# Nanobody substitutions against MntR

The target is the transcriptional regulator MntR from Caldisericota.

Target sequence: MQYTKSIEDYLEAIFVVREQKGYVRVKDIADLLNVKLPSVTEIIKKMQESGLIEHTPYGEIKLTEIGENVGRNVWQKHKALYEFLKDYLKVDDDTAFKEACLIEHSVSQDTIEKLKEFLKNLEEK

Starting nanobody, numbered sequentially rather than by an antibody scheme: QLQLVESGGGLVQAGGSMRLSCAASRNVYFYNVGWHRQAPGKQRELVAKILYRLTSYADSVKGRFTISRDNTKNTVYLQMNSLKVEDTAVYYCAARELGETETYWGQGTQVTVSS

Structure prediction before any mutation:
């Protein structure tokens, strides 16, 4: 089953925060996504029930193996699309970020891998 | 190959301000980019880092230093206010792509704070 855009955005956020801080708390996600704490708490509960994260009240949020794979893949898609739009197509930064966020949920991993290889070949020429 | 070039260092009086720039050869928005410093005879220490919109700071600089990024220029800044003699060091820009182990370093820029 494919995960919703919202769930994928949250998994990416958790992955990013962990890579920066080494730990993840509800407030960190709220700050990164610019959303209110109750909204984060509600989604975190659903993600825990779905086996994507582990979380104790007032404790750290930890990605499960499944959640890790999804979060890392969404991050990689976001990065590839943003770089393509901004650095190759010269789309302005805000638009490139926004459109990469919108596109990443609708593109297969295979397509992203082919895009990354295409861009790598352009850099080498 | 990511290349990083620091600039903006120099001599400043205690209590003064200075802004360092780290120009990257490519987009670093998806890199963990940080400023480190090394005072004479001491080990290199992390000062500040930025990833996405997340920032973090060493306790010794909180409230005085601000890290920021301009993605249109592929540049990361360190705004240093209320400088102290203890802030005297060579400041290095460092970047690591998430999920990778390699860290790219710049050549460093000297900051000297006189009393």
């Amino acid at each position: 089953m494919q995960y919703t855009k919202s769930i994928e955005d949250y998994l990416e956020a958790i992955f990013v925060v962990r890579e920066q801080k080494g730990y993840v708390r509800v407030k960190d996600i709220a700050d990164l996504l610019n959303v209110k704490l109750p909204s984060v708490t509600e989604i975190i509960k659903k993600m825990q029930e779905s086996g994507l994260i582990e979380h104790t009240p007032y404790g750290e949020i930890k990605l499960t193996e499944i959640g890790e794979n999804v979060g890392r893949n969404v991050w990689q898609k976001h990065k590839a699309l943003y770089e393509f739009l901004k650095d190759y197509l010269k789309v302005d930064d805000d638009t490139a970020f926004k459109e990469a966020c919108l596109i990443e949920h609708s593109v297969s991993q295979d397509t992203i891998e082919k895009l990354k290889e295409f861009l790598k070949n352009l850099e080498e020429k | 190959q990511l290349q990083l070039v620091e600039s903006g260092g120099g001599l400043v009086q205690a209590g003064g301000s200075m802004r360092l720039s780290c120009a990257a050869s490519r987009n670093v928005y998806f890199y963990n980019v940080g400023w480190h410093r090394q005072a004479p005879g001491k080990q290199r220490e992390l000062v500040a880092k930025i990833l996405y919109r997340l920032t973090s700071y060493a306790d010794s600089v909180k409230g005085r230093f601000t890290i920021s990024r301009d993605n249109t220029k592929n540049t990361v800044y360190l705004q240093m206010n209320s400088l102290k003699v203890e802030d005297t060091a060579v400041y290095y820009c460092a970047a690591r792509e998430l999920g990778e182990t390699e860290t790219y370093w710049g050549q460093g820029t000297q900051v000297t704070v006189s009393s």

Every structure and binding outcome here is computed, and nothing has been measured.

## p.Asn32Ser

What happens when Asn32 in the binder's CDR1 shortens to serine?

Result: A predicted gain, and this variant becomes the incumbent, the design on which the next substitution is made. Serine keeps the hydrogen bond to target Gln20, while binder Phe30 gains contact with target Phe97. The shorter side chain may let the loop settle more favorably.

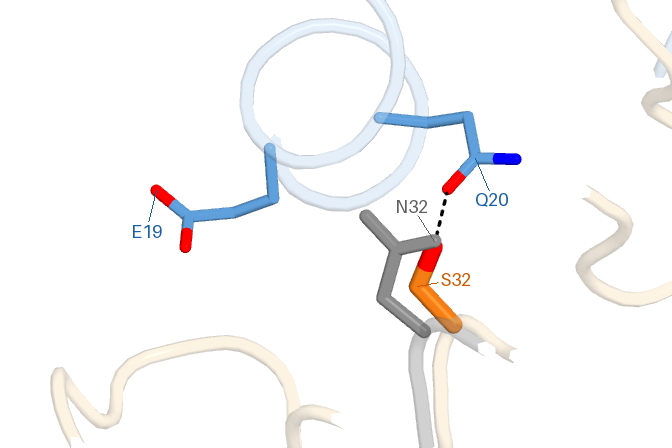
Close-up of p.Asn32Ser, with the old side chain gray, the new one orange, and target Glu19 and Gln20 blue. The close-ups each come from a single predicted structure, whose polar contacts are dashed; the discussion ignores those that don't recur across predictions.

## p.Arg53Tyr

How does tyrosine fare in place of Arg53 in the binder's CDR2?

Result: It is predicted to weaken binding sharply, so Arg53 stays. Arginine hydrogen-bonds to the backbone of target Asp31, whereas the variant cannot be placed reliably on the target. A bulky, rigid ring may fit poorly where a flexible chain can adapt.

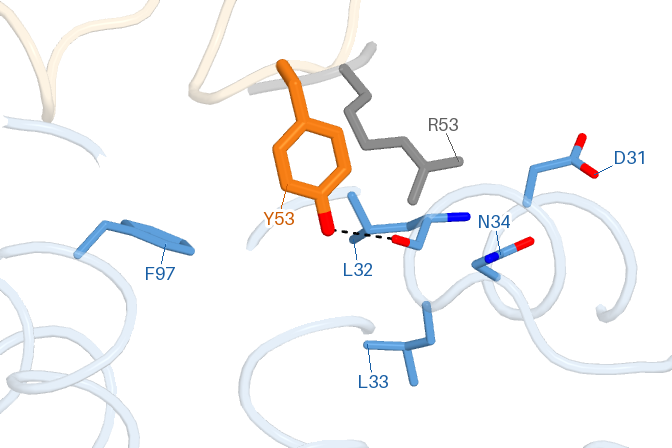
The p.Arg53Tyr site with target Asp31, Leu32, Leu33, Asn34 and Phe97.

## p.Arg96Asn

What follows from exchanging the binder's CDR3 Arg96 for neutral asparagine?

Result: Predicted binding is essentially unchanged, and the incumbent stands. Arginine forms a salt bridge with target Glu19 and a hydrogen bond to its backbone. Asparagine finds no lasting partner, and binder Phe30 also loses target Phe97. The contacts do not explain why these losses cost so little.

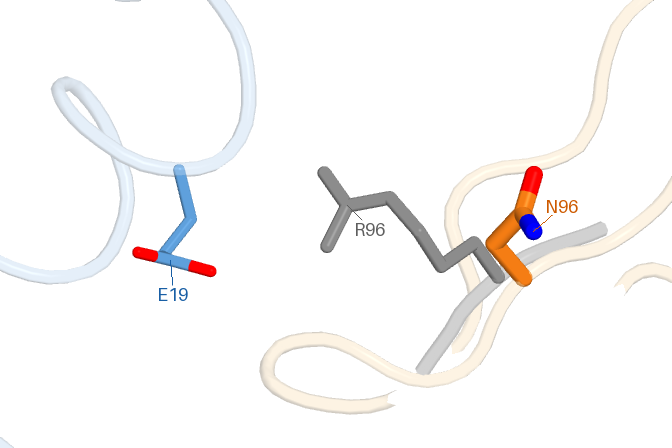
The p.Arg96Asn substitution beside target Glu19.

## p.Arg53Pro

What does proline do in place of the binder's CDR2 Arg53?

Result: The substitution is predicted to destabilize the complex and is dropped. The hydrogen bond to the backbone of target Asp31 gives way to packing against target Leu32. Binder Leu51 gains target Trp75, but binder Tyr52 loses both Val16 and Trp75 of the target. Proline's constrained backbone may displace its aromatic neighbor.

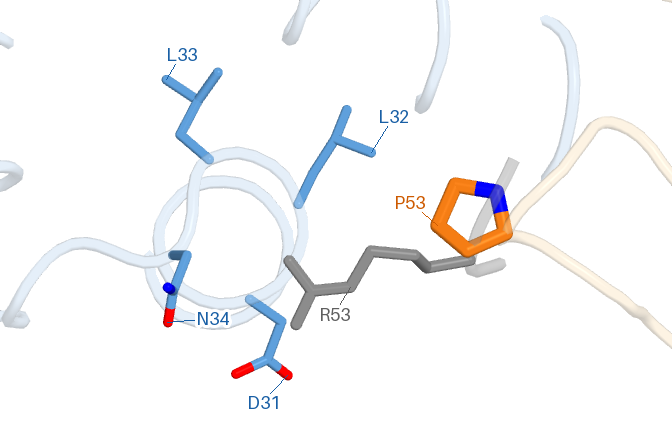
A view of p.Arg53Pro with target Asp31 through Asn34.

## p.Ser56Ile

How does the complex respond when the binder's CDR2 Ser56 becomes isoleucine?

Result: This is expected to enhance affinity, and Ile56 joins Ser32 in the incumbent. Serine has no persistent contact with the target, while isoleucine rests against target Gln20 and Lys21. Both of those polar residues have hydrocarbon stems, which probably offer a surface for the larger, nonpolar side chain.

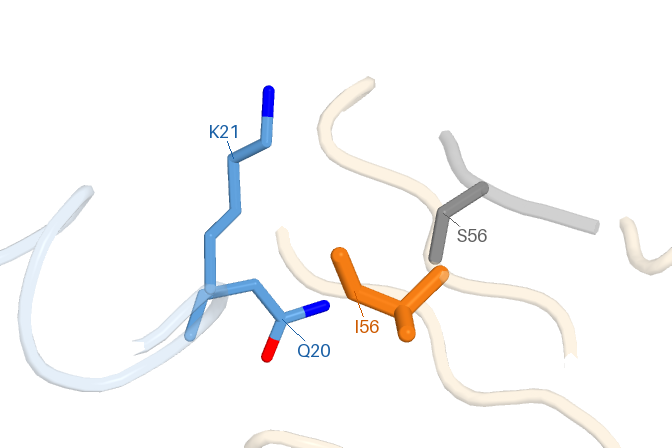
Target Gln20 and Lys21 around p.Ser56Ile.

## p.Tyr52Asn

What if the aromatic Tyr52 in the binder's CDR2 becomes asparagine?

Result: No appreciable change in binding is predicted, and Tyr52 is retained. Tyrosine lies against target Val16, Trp75 and Phe97, whereas asparagine meets target Leu32 instead. The ring therefore seems dispensable despite its hydrophobic partners, perhaps because the new contact partly compensates.

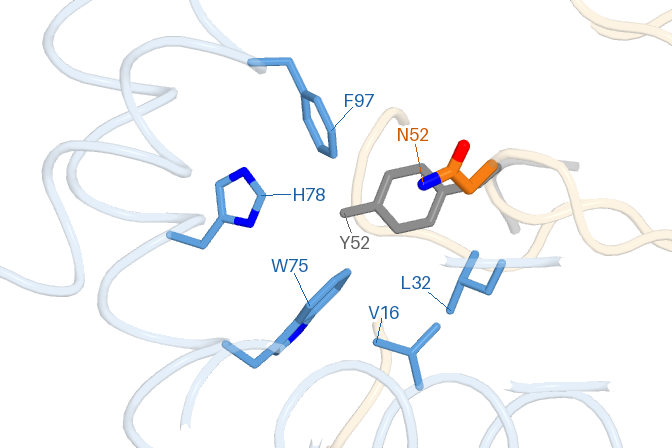
The p.Tyr52Asn site with target Val16, Leu32, Trp75, His78 and Phe97.

## p.Ile50Val

What comes of trimming the binder's CDR2 Ile50 to valine?

Result: The predicted effect is neutral, so the incumbent keeps Ile50. Either residue only grazes target Gln20. With so little of this position engaged, removing a carbon probably leaves the interface much as it was.

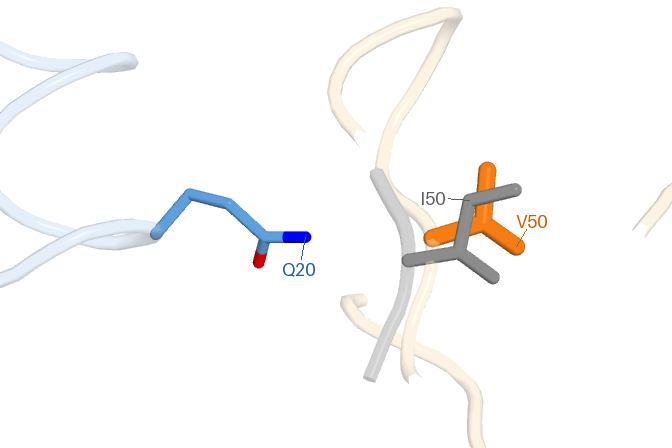
Close-up of p.Ile50Val and target Gln20.

## p.Leu98Arg

How does arginine compare with Leu98 in the binder's CDR3?

Result: A large predicted loss, and Leu98 stays. Leucine nestles against target Val16, Glu19 and Trp75, and its backbone hydrogen-bonds to Trp75. Arginine touches target Phe15 and Trp75 but brings its positive charge near target Arg18 and Arg72, making repulsion a likely cause. Contacts shift elsewhere too: among other changes, binder Glu97 stops packing against target Lys79, and binder Asn71 gains a hydrogen bond to target Asp93.

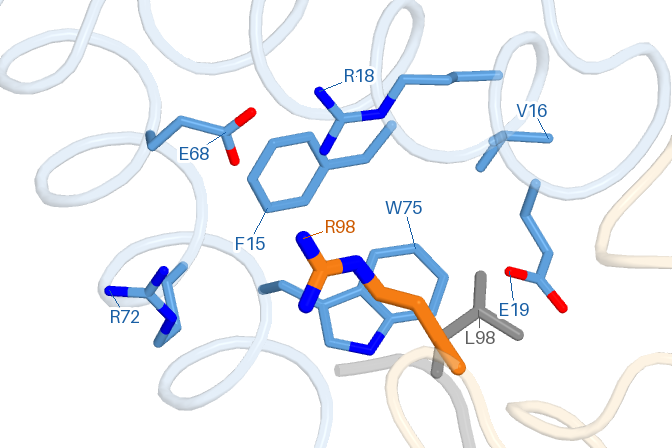
The p.Leu98Arg substitution among target Phe15, Val16, Arg18, Glu19, Arg72 and Trp75.

## p.Leu54Pro

What is the effect of proline at the binder's CDR2 Leu54?

Result: It is predicted to destabilize the complex severely and is discarded. Leucine contacts target Val17, Gln20 and Leu32, with a hydrogen bond from its backbone to Gln20. No dependable binding arrangement emerges for the variant. Proline has less reach, restricts the backbone and lacks an amide hydrogen, any of which could disturb this site.

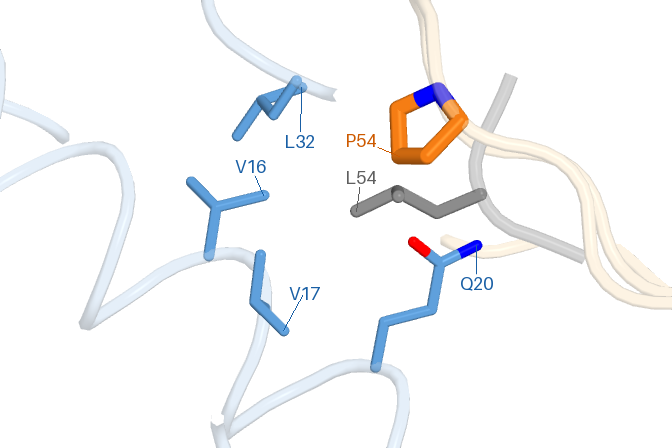
A view of p.Leu54Pro with target Val16, Val17, Gln20 and Leu32.

## p.Phe30Lys

What happens when lysine replaces Phe30 in the binder's CDR1?

Result: The substitution is expected to reduce affinity greatly, and the incumbent stands. Phenylalanine sits among target Trp75, His78, Lys79 and Tyr82. Of these, lysine keeps only Lys79, adding a salt bridge to target Glu83. Binder Glu97 also loses its packing against target Lys79, while binder Leu54 gains target Val16. The new charge pair apparently cannot make up for leaving a largely aromatic patch.

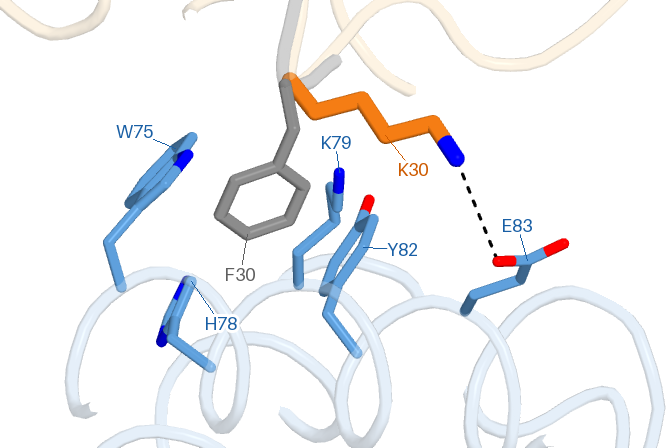
The p.Phe30Lys site with target Trp75, His78, Lys79, Tyr82 and Glu83.

## p.Phe30Leu

And what does leucine do in place of binder Phe30?

Result: Predicted affinity holds about level, so the substitution is not adopted. Leucine preserves the contacts with target Trp75, His78, Lys79 and Tyr82 and also reaches Phe97, while binder Asn27 gains a hydrogen bond to target Tyr82. This suggests that the patch needs a hydrophobic partner, though not necessarily a ring.

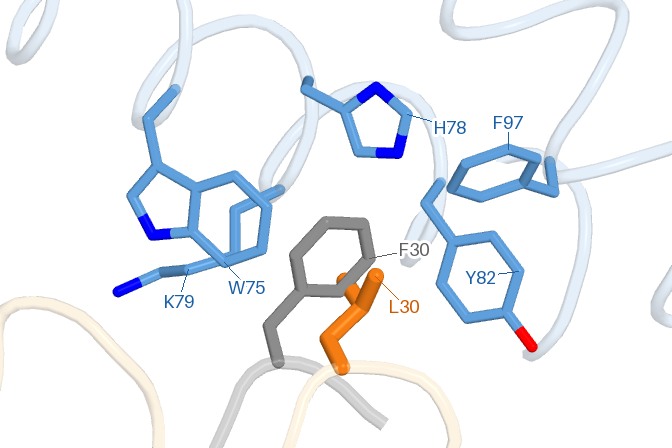
Target Trp75, His78, Lys79, Tyr82 and Phe97 around p.Phe30Leu.

## p.Leu51Met

How does methionine fare at the binder's CDR2 Leu51?

Result: Neither a gain nor a loss is predicted, and Leu51 remains. Both side chains touch target Gln20, but methionine trades target Val16 for Trp75. Swapping one hydrophobic partner for another may be a roughly even exchange.

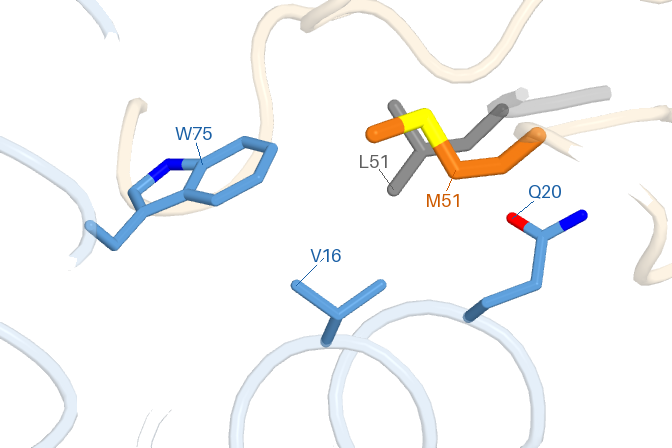
Close-up of p.Leu51Met with target Val16, Gln20 and Trp75.

## p.Lys49Gln

What follows when Lys49 in the binder's CDR2 becomes glutamine?

Result: This is predicted to weaken binding drastically, so Lys49 is kept. Lysine lies along target Gln20 and hydrogen-bonds to its backbone. With glutamine, the nanobody's placement is uncertain. Glutamine can also donate hydrogen bonds, so lysine's extra reach or its positive charge may be what matters.

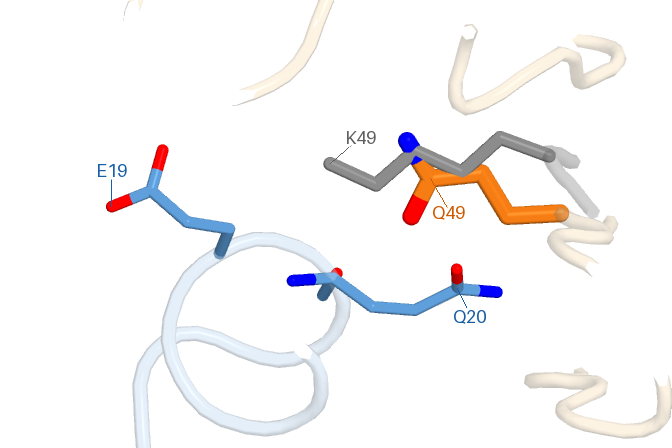
The p.Lys49Gln substitution beside target Glu19 and Gln20.

## p.Phe30Met

What does methionine do at the binder's CDR1 Phe30?

Result: It is predicted to strengthen binding, and Met30 is carried forward with Ser32 and Ile56. Methionine meets the same target residues as phenylalanine: Trp75, His78, Lys79 and Tyr82. Elsewhere, binder Ile56 loses target Gln20, so the contacts alone do not explain the gain. A flexible, nonpolar chain may fit this patch more closely than phenylalanine or leucine, without the cost of burying lysine's charge.

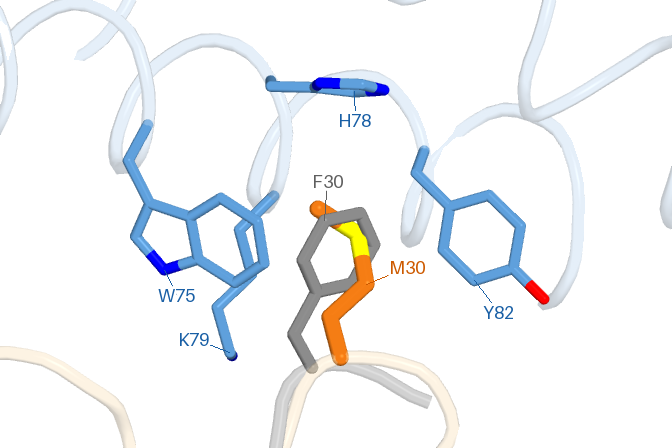
A view of p.Phe30Met with target Trp75, His78, Lys79 and Tyr82.

## p.Ile50Lys

What if the binder's CDR2 Ile50 becomes a positively charged lysine?

Result: The complex is predicted to be about as stable as before, and Ile50 stays. Lysine, like isoleucine, merely brushes target Gln20, although binder Ile56 regains its contact with that residue. Together with the valine variant, this suggests that the side chain at position 50 contributes little to recognition.

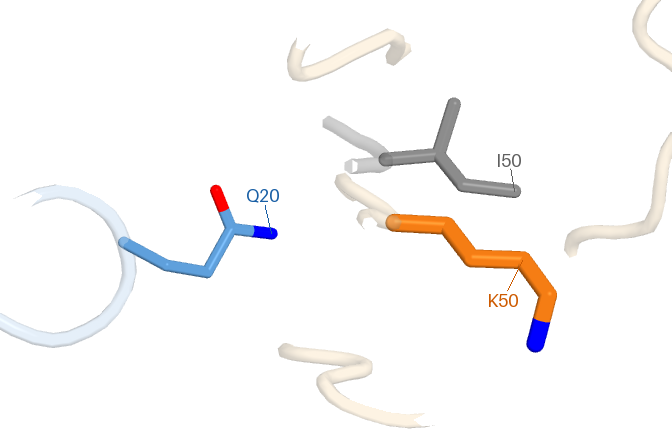
The p.Ile50Lys site with target Gln20.

## p.Ser32Gly

How does glycine compare with Ser32 in the binder's CDR1?

Result: The predicted loss is large, and serine is retained. Glycine removes the hydroxyl that hydrogen-bonds to target Gln20, and the variant yields no trustworthy model of the complex. Asparagine and serine both supply that bond, so its absence is a plausible cause, though glycine may also loosen the loop.

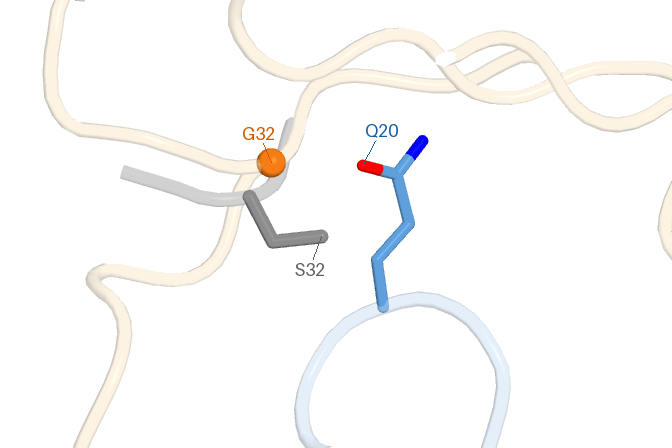
Close-up of p.Ser32Gly and target Gln20.

## p.Arg53Thr

What comes of putting threonine at the binder's CDR2 Arg53?

Result: The substitution is predicted to stabilize the complex, and Thr53 enters the incumbent. Arginine here hydrogen-bonds to the backbones of target Asp31 and Leu32, whereas threonine hardly reaches Leu32. Binder Leu54 loses target Leu32, and the binder's framework Asn71 gains a hydrogen bond to target Tyr82. The local contacts offer no clear explanation. A compact residue may let the nanobody seat better, avoiding both tyrosine's bulk and proline's backbone constraint.

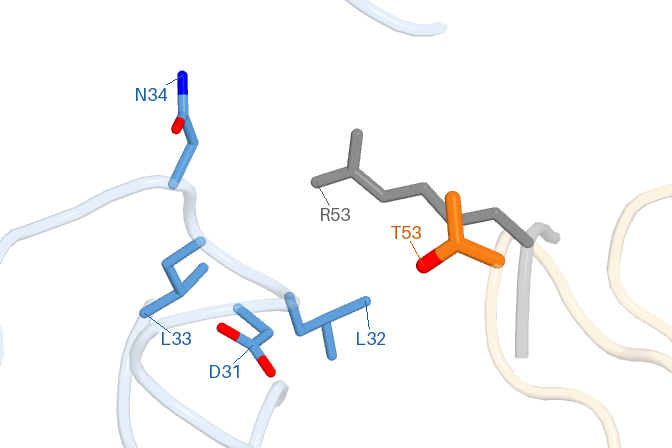
Target Asp31 through Asn34 around p.Arg53Thr.

## p.Gly99Leu

What happens when Gly99 in the binder's CDR3 becomes leucine?

Result: This is expected to reduce affinity, so Gly99 remains. Glycine's backbone hydrogen-bonds to target Glu19 and Arg72. Leucine replaces those bonds with packing against target Phe15, Arg72, Trp75 and Gln76. Binder Arg96 loses its salt bridge and hydrogen bond to target Glu19, and binder Asn71 its bond to target Tyr82, although binder Leu54 gains target Val16. The added bulk probably shifts CDR3 away from its polar partners.

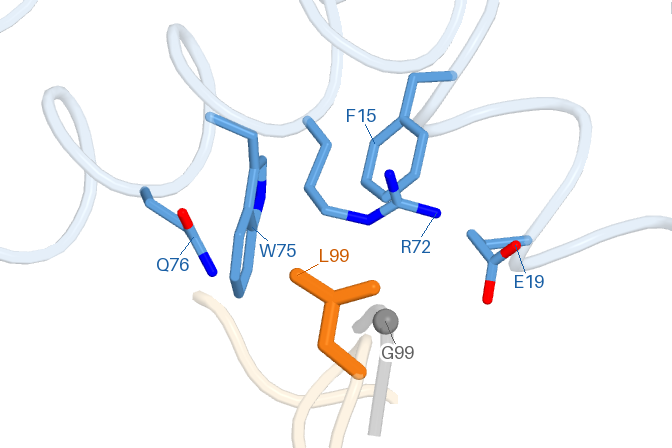
The p.Gly99Leu substitution among target Phe15, Glu19, Arg72, Trp75 and Gln76.

## p.Tyr29Leu

How does leucine fare in place of Tyr29 in the binder's CDR1?

Result: A predicted loss, and the incumbent keeps Tyr29. Both residues lean on target Tyr82 and Phe97, but with leucine, binder Asn27 loses its hydrogen bond to target Asp87. Tyrosine's broad ring may suit these aromatic partners better and help hold the loop in position.

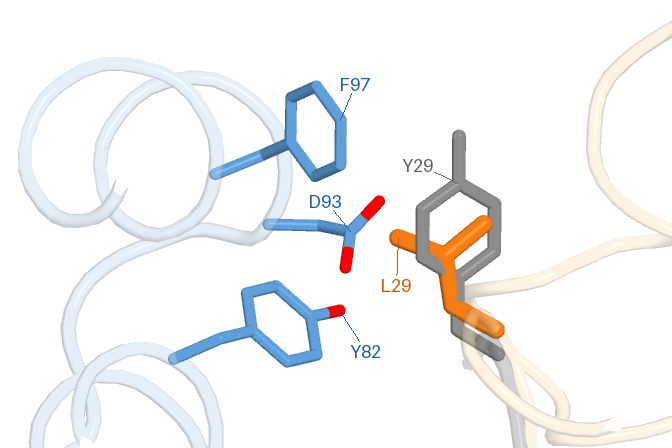
A view of p.Tyr29Leu with target Tyr82, Asp93 and Phe97.

## p.Phe30Met/p.Asn32Ser/p.Arg53Thr/p.Ser56Ile

The best design overall combines these four substitutions. It shows a large predicted gain over the starting nanobody, and its interface is modelled with confidence.

Final sequence: QLQLVESGGGLVQAGGSMRLSCAASRNVYMYSVGWHRQAPGKQRELVAKILYTLTIYADSVKGRFTISRDNTKNTVYLQMNSLKVEDTAVYYCAARELGETETYWGQGTQVTVSS

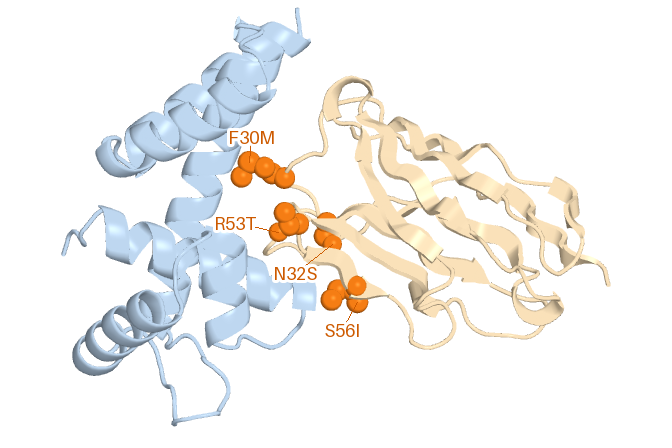
The whole final complex, with the target pale blue, the binder pale orange, and side chains that differ from the start as orange spheres.

## What does MntR want from a binder?

The predictions favor hydrophobic cover for the target patch of Trp75, His78, Lys79 and Tyr82. At binder position 30, methionine does best among the residues tried, with phenylalanine and leucine about equal behind it. Next to it, tyrosine is preferred to leucine at position 29, facing target Tyr82 and Phe97.

Around target Gln20, they favor a mix of hydrogen bonds and packing from the binder: a small polar Ser32, a long, charged Lys49, and Leu54, which uses both side chain and backbone. Nonpolar Ile56 extends this surface to target Lys21, and compact threonine is preferred at position 53. In CDR3, they favor Leu98 against target Phe15, Val16, Glu19 and Trp75, followed by Gly99, whose backbone bonds to target Glu19 and Arg72. Binder positions 50, 51, 52 and 96 tolerate the replacements tried.

The predictions argue against positive charge at binder positions 30 and 98, proline at 53 or 54, tyrosine at 53, glycine at 32, glutamine at 49 and leucine's bulk at 99. An added contact is not enough to predict a gain, particularly when it comes at the expense of existing packing or hydrogen bonds.